The target, a bacterial NlpC/P60 domain-containing protein: MSFAVVVSDIAPLYTKPEPLCELADEALYGMAVEVLAREGMYCRVRTHYRYEGWTPARCLLEDGALAAQWQSVPKLVVQKPYIDVLNEPKVQGGCLQSMPRGAFLCPEGGPDENQWQPVRLADGRLGYTKATYLAQPAPAWESVGEDELRQRLCGAALSYLGAQYRWGGKTPLGIDCSGLVSMAYLLNGVIIYRDAAIKPRFALHEISFEAAKPGDLLFFPGHVAMYLGEGRFVHSTGHTGTEGVILSSLAEEAPDYRVDLKESMTAVASIFGAPQ

The starting design, a 75-residue minibinder: MKDLKDMDVYELLKEVDAITEEAEDKSKDKKDKLILEKISNMLLWVFTFVVLDDIDEEKMEFFRKLYNDVEEKFL

The two are predicted to dock like this:
Amino acid sequence: MSFAVVVSDIAPLYTKPEPLCELADEALYGMAVEVLAREGMYCRVRTHYRYEGWTPARCLLEDGALAAQWQSVPKLVVQKPYIDVLNEPKVQGGCLQSMPRGAFLCPEGGPDENQWQPVRLADGRLGYTKATYLAQPAPAWESVGEDELRQRLCGAALSYLGAQYRWGGKTPLGIDCSGLVSMAYLLNGVIIYRDAAIKPRFALHEISFEAAKPGDLLFFPGHVAMYLGEGRFVHSTGHTGTEGVILSSLAEEAPDYRVDLKESMTAVASIFGAPQ
Amino acid sequence: MKDLKDMDVYELLKEVDAITEEAEDKSKDKKDKLILEKISNMLLWVFTFVVLDDIDEEKMEFFRKLYNDVEEKFL
Repeated sequence: MSFAVVVSDIAPLYTKPEPLCELADEALYGMAVEVLAREGMYCRVRTHYRYEGWTPARCLLEDGALAAQWQSVPKLVVQKPYIDVLNEPKVQGGCLQSMPRGAFLCPEGGPDENQWQPVRLADGRLGYTKATYLAQPAPAWESVGEDELRQRLCGAALSYLGAQYRWGGKTPLGIDCSGLVSMAYLLNGVIIYRDAAIKPRFALHEISFEAAKPGDLLFFPGHVAMYLGEGRFVHSTGHTGTEGVILSSLAEEAPDYRVDLKESMTAVASIFGAPQ
Repeated sequence: MKDLKDMDVYELLKEVDAITEEAEDKSKDKKDKLILEKISNMLLWVFTFVVLDDIDEEKMEFFRKLYNDVEEKFL
């Protein structure tokens, strides 16, 4: 079998195949993953963004024919924080499956006159959700103007404001520092490394802070934030007293000034322009 | 390894990704590393967003040629 498909709303990726283990990442409904190994009730998987972890086997559709079908059909991306797929095209319908922003669904034709979008779930069930909850997959980012893409990146990160900090998290239910920025990039067609680091084989390259523009990333020891310009940034932080996805500032006069981050910055990175 | 012509689309893409990683790891030339990084980023986008049925035989031949070109020119 070449791959499996996530069929839970969230598939936790743990560092070990054990209960109560540290969460490293979350894979979302409809993501394809490569199954590398099995241990007990866990599968070791590799995500499409080259990240590995142990997920409960029950989170995966491992039926090779169904998984292959899923990868052969067009997808829409969930843009609302958390949605239901209902068994009928009305708000009173029974919930077949829920899923967070970033999940994939297969459209079954177009929406009706009331904007109910028929969708096919990965296990073949037909359901309905609102067309406005879904977006087209982002185009290859090189086909989007730089200023427009910078605005979209910032908008995507800001759409998580108020979410709790969750170590290893990737959703509006809880998200970590690199989860926030990697999801903002993913929703805009750019795949960066999952953890708070600049890695070979991913798009980010270092720039000077003086060159930083909105959408670029600010790196700190074990932390990353998205720059918004004018000394402002958005991040998901575990910092006591300001936990979660919030705005902060590098400017001394700002009420949300973070002198500790200003003084500990280790790198600034961008996907734009030419690497040195 | 299976002959490239006998691979399905997923198998072929995984092999192109693997040989690109090997080439990038071994390359000492900055220009070559930039080219290989662009290939890697394209593959990430393909794995994430591309419908496998949209990869027709012309695109399959493109990926087979890409495999051979990476092997020949960077390894």

The binder met the target with two helices and a loop. Its first helix formed salt bridges with the target's Glu34, Arg50 and Arg201. The second lay across a largely nonpolar stretch of the target that included Phe104, Ile191, Phe202 and the loop from Pro137 to Ala140. The binder loop that followed rested against target residues Gln71 to Pro74. All structures and binding outcomes described here were computed, not measured.

## Trial 1: position 45

The first mutation put tyrosine in place of the binder's Trp45, a second-helix residue lying against the target's Pro139, Ala140 and Gly189. Predicted affinity increased greatly, and this variant became the current lead. Tyrosine kept those contacts and added hydrogen bonds to the target backbone at Ala138 and Ala140. Its ring probably preserved the packing while its hydroxyl satisfied polar groups along the loop.

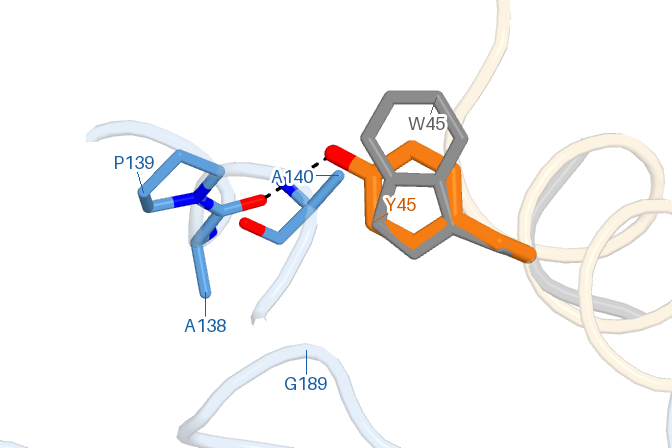
Tyrosine (orange) in place of Trp45 (gray), with target residues Ala138, Pro139, Ala140 and Gly189 in blue. In every panel, a dashed line is a polar contact in that particular model; the text follows the consensus of the predictions, so the two can differ.

## Trial 2: positions 45 and 48

Tryptophan went back in place of Tyr45, along with valine in place of Thr48, which had hydrogen-bonded to the target's His48 and touched its Ile191. The result was a far poorer predicted binder. It could not be placed reliably on the target, so no new contacts could be read. Valine lacks threonine's hydroxyl, but losing the tyrosine may have explained much of the drop.

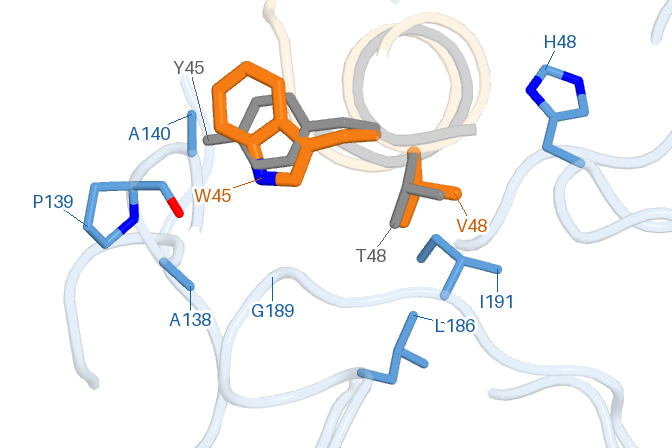
Tryptophan in place of Tyr45 and valine in place of Thr48, near target His48, Pro139 and Ile191.

## Trial 3: positions 37 and 51

This trial paired threonine in place of Glu37, which touched the target's Phe202 from the second helix, with proline in place of Val51, a loop residue against the target's Ser72 and Val73. The pair was superior by the score, and both joined the current lead. Thr37 contacted target Arg201, Pro51 sat against target Val73 and Pro74, and the binder's Asp53 now bonded to target Ser72 backbone to backbone. Proline may have steadied the loop, though neither mutation was tested alone.

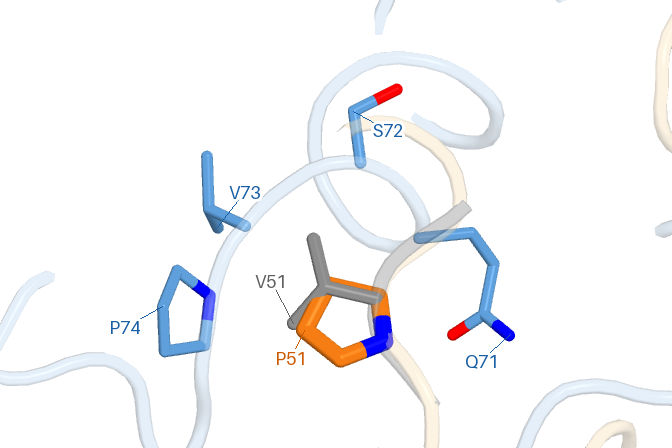
Proline in place of Val51, beside target residues Gln71 to Pro74.

## Trial 4: position 49

Leucine was tried in place of Phe49, whose ring reached from the second helix to the target's Phe104, Pro137, Leu186 and Gly189. Predicted affinity decreased sharply. Leucine retained only Phe104 and Gly189 of those partners, suggesting that a smaller hydrophobic side chain could not span the patch.

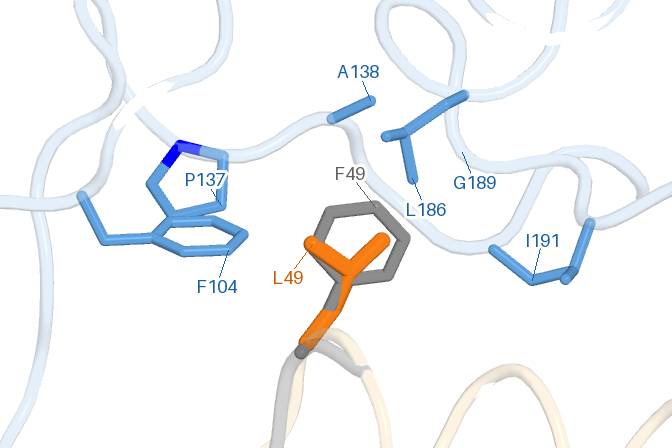
Leucine in place of Phe49, with target Phe104, Pro137, Leu186 and Gly189.

## Trial 5: position 34

Next came phenylalanine in place of Leu34, a second-helix residue touching Pro275 near the target's C terminus. Predicted affinity was essentially unchanged, and leucine stayed. The ring also reached target Ala274, but extra contact with a possibly mobile chain end may have been worth little.

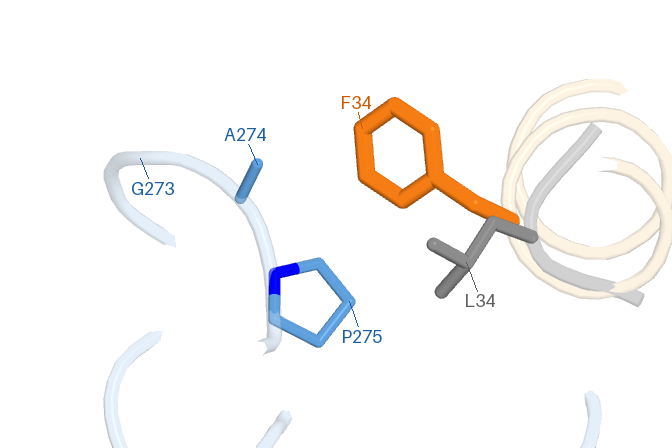
Phenylalanine in place of Leu34, beside target Gly273, Ala274 and Pro275.

## Trial 6: positions 9 and 45

Alanine in place of Val9, a first-helix residue without consistent target contact, accompanied glutamine in place of Tyr45, which had bonded to the backbone of the target's Ala138 and Ala140. This variant was expected to be a much weaker binder than the current lead. Ala9 also stayed out of the interface, while Gln45 traded all of tyrosine's interactions for hydrogen bonding to the backbone of target Gly189. That trade was the likelier cause, although alanine could have affected the binder's own packing.

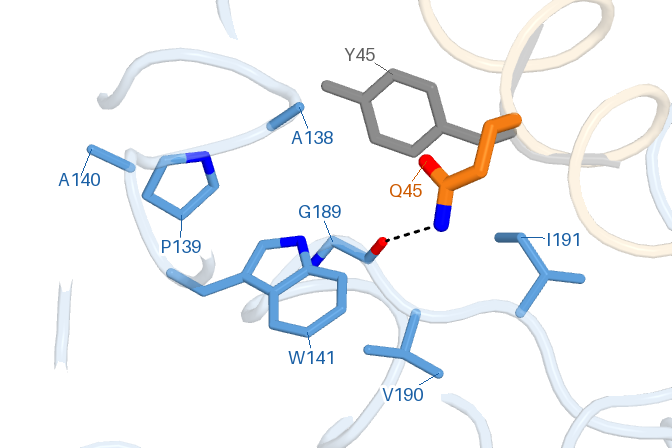
Glutamine in place of Tyr45, near target residues Ala138 to Trp141 and Gly189.

## Trial 7: position 49

The binder received methionine in place of Phe49, the ring nestled among the target's Phe104, Pro137, Leu186 and Gly189. It was inferior by the score. Methionine touched only Leu186 of that group. As with leucine, a nonpolar chain seemed an incomplete substitute for a broad, flat ring.

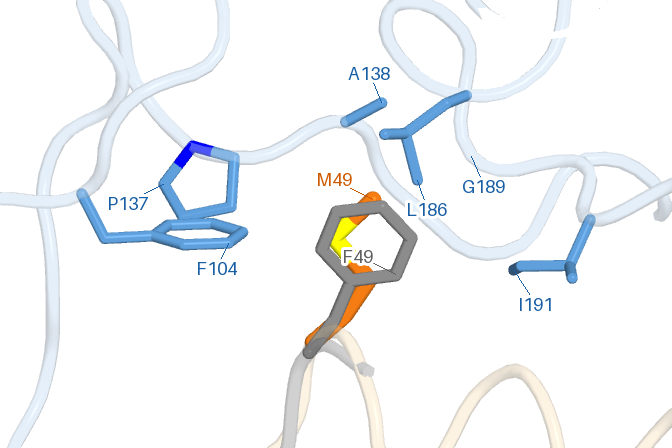
Methionine in place of Phe49, shown with target Phe104, Pro137 and Leu186.

## Trial 8: positions 40 and 45

Glutamate went in place of Ser40, which hydrogen-bonded from the second helix to the target's Arg50 and Arg201, and valine in place of Tyr45, which lay along the target's Ala138 to Ala140. Predicted affinity decreased steeply. Glu40 made salt bridges with both arginines, but Val45 only grazed target Gly189. Any benefit from the charge pairing was apparently outweighed by losing the tyrosine.

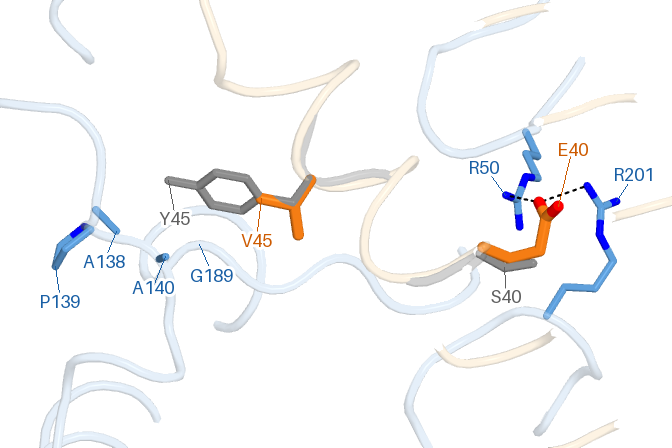
Valine in place of Tyr45 and glutamate in place of Ser40, with target Arg50, Pro139, Gly189 and Arg201.

## Trial 9: positions 24 and 45

Arginine in place of Glu24, a first-helix residue that by now only brushed the target's Pro200 and Arg201, was combined with tryptophan in place of Tyr45, the partner of target Ala138 and Ala140. The combination was a poorer predicted binder. Arg24 rested on target Pro200, and Trp45 kept the ring contacts without the hydrogen bonds. Binder residues Thr37, Ser40 and Asn41 also lost contacts. The decline agreed with the first trial, but arginine's own effect could not be separated.

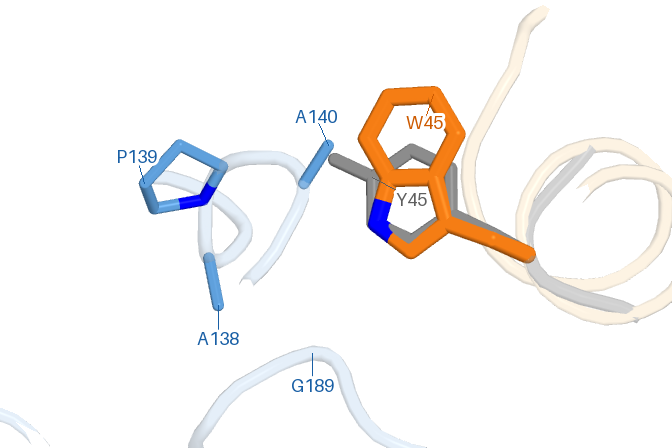
Tryptophan in place of Tyr45, beside target Ala138, Pro139, Ala140 and Gly189.

## Trial 10: position 45

A single mutation set lysine in place of Tyr45, whose ring covered the target's Pro139, Ala140 and Gly189. The variant was expected to be a weaker binder. Lysine leaned on target Trp141 instead, and the binder's Phe49 exchanged target Phe104 for Ile191. The long, flexible chain found something to touch, but apparently could not make up for the ring and its hydrogen bonds.

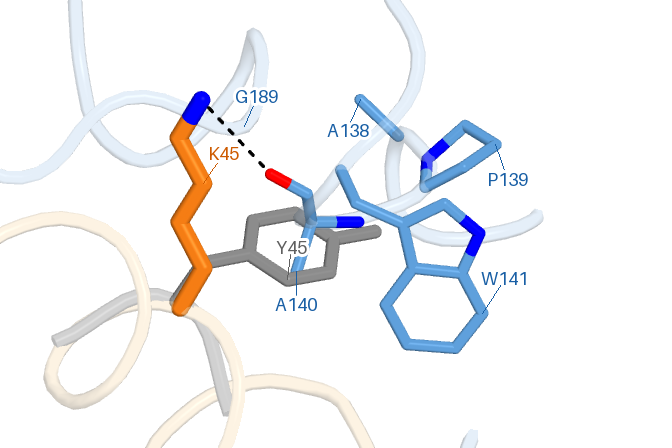
Lysine in place of Tyr45, with target residues Ala138 to Trp141 and Gly189.

## Trial 11: positions 40 and 44

Tyrosine in place of Ser40, next to the target's Arg50 and Arg201, came with glutamate in place of Leu44, a second-helix residue set among the target's Tyr49, Arg50, Ile191 and Phe202. This design was far inferior by the score, and no dependable bound arrangement emerged. Burying a charge at the leucine's site would plausibly be costly, and tyrosine may have crowded the arginines, but there were no contacts to distinguish these explanations.

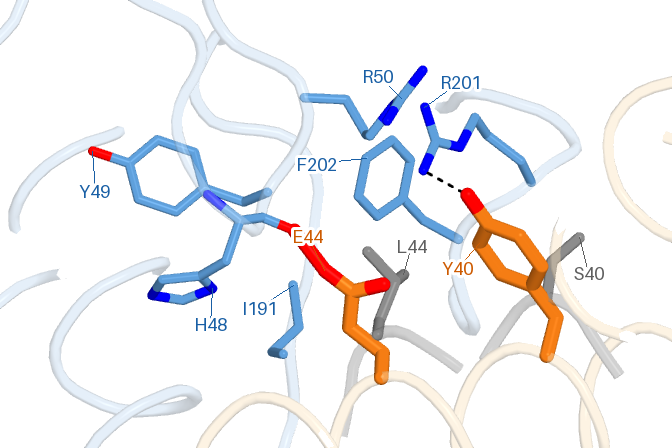
Glutamate in place of Leu44 and tyrosine in place of Ser40, near target Tyr49, Arg50, Ile191, Arg201 and Phe202.

## Trial 12: position 51

In the binder's loop, glutamate was put in place of Pro51, which lay against the target's Val73 and Pro74. Predicted affinity decreased by a wide margin. Glutamate touched the same residues, but the binder's Asp53 lost its backbone-to-backbone bond with target Ser72, bonding to it in another way. The likely costs were a looser loop and a charge beside nonpolar side chains.

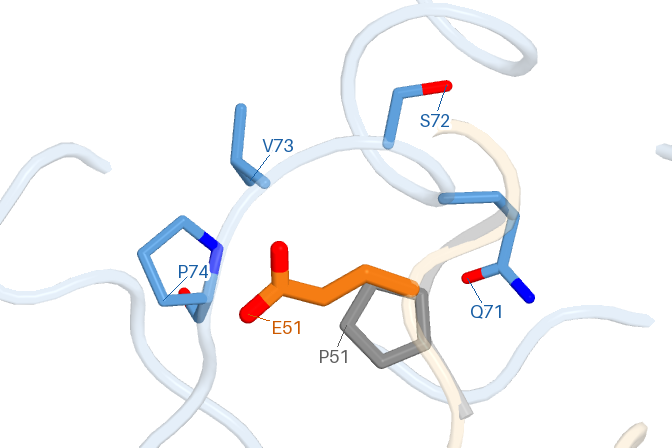
Glutamate in place of Pro51, alongside target Gln71, Ser72, Val73 and Pro74.

## Trial 13: positions 17 and 41

This trial used glutamate in place of Asp17, salt-bridged from the first helix to the target's Arg50 and Arg201, and aspartate in place of Asn41, which touched target Phe202 and bonded to the backbone of target Ala203. The variant was about level by the score, so neither mutation was kept. Glu17 retained only the bridge to Arg50. Asp41 hydrogen-bonded to target Trp141 but sat near the like charge of target Glu142. The contacts did not explain why these shifts mattered so little.

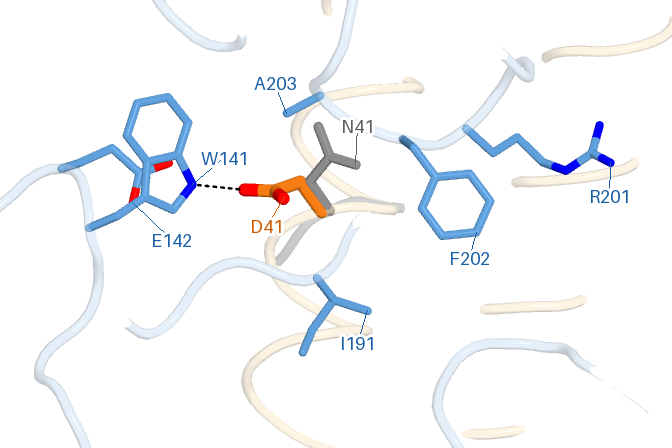
Aspartate in place of Asn41, with target Trp141, Glu142, Phe202 and Ala203.

## Trial 14: position 45

Leucine was tested in place of Tyr45, which both packed against and hydrogen-bonded to the target loop around Ala140. It made a much poorer predicted binder. Leucine had only glancing contact with the target's Trp141, Gly189 and Ile191, suggesting that hydrophobicity was insufficient without tyrosine's reach and hydroxyl.

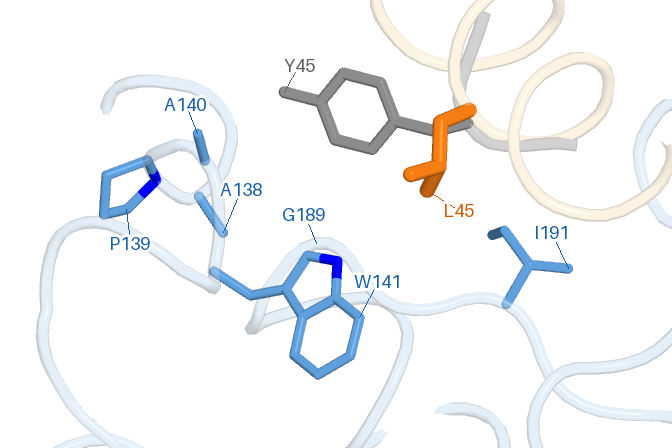
Leucine in place of Tyr45, near target Ala140, Trp141, Gly189 and Ile191.

## Trial 15: position 24

Tyrosine went in place of Glu24, which made only marginal contact with the target's Pro200 and Arg201. Predicted affinity increased, and the variant became the current lead. Tyr24 lay against both residues, and the binder's Tyr10 gained a hydrogen bond to target Glu34. The ring probably offered the proline and the arginine's long side chain a better packing surface than glutamate had.

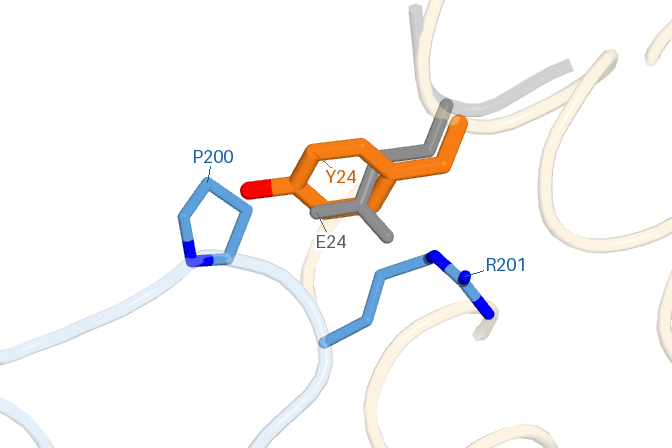
Tyrosine in place of Glu24, beside target Pro200 and Arg201.

## The best design and what the target favored

The best design overall came from trial 15 and was expected to be a far stronger binder than the start. It carried tyrosine in place of Glu24, threonine in place of Glu37, tyrosine in place of Trp45 and proline in place of Val51.

Its sequence: MKDLKDMDVYELLKEVDAITEEAYDKSKDKKDKLILTKISNMLLYVFTFVPLDDIDEEKMEFFRKLYNDVEEKFL

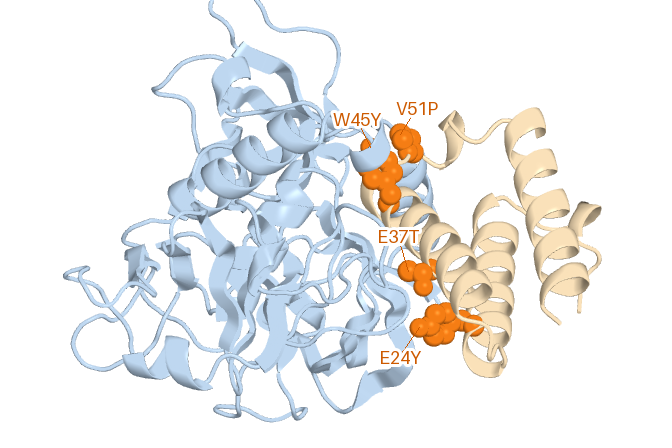
The final complex, with the target pale blue, the binder pale orange and side chains that differ from the start as orange spheres.

The predictions most clearly favored two aromatic residues on the binder's second helix: tyrosine at 45, to pack against the target's Ala138 to Ala140 loop and bond to its backbone, and phenylalanine at 49, to span the patch around target Phe104 and Leu186. They also favored tyrosine at binder position 24, and proline over glutamate at 51. The binder's Leu44 and Thr48 looked worth keeping, though each was changed only in a pair. Its acidic Asp17 and Glu21 complemented the target's arginines in the best design, while positions 17, 34 and 41 tolerated the substitutions tried.

The choices to avoid, by these predictions, were tryptophan or nonaromatic residues at 45, leucine or methionine at 49, and negative charge against nonpolar target surface at 51 and probably 44.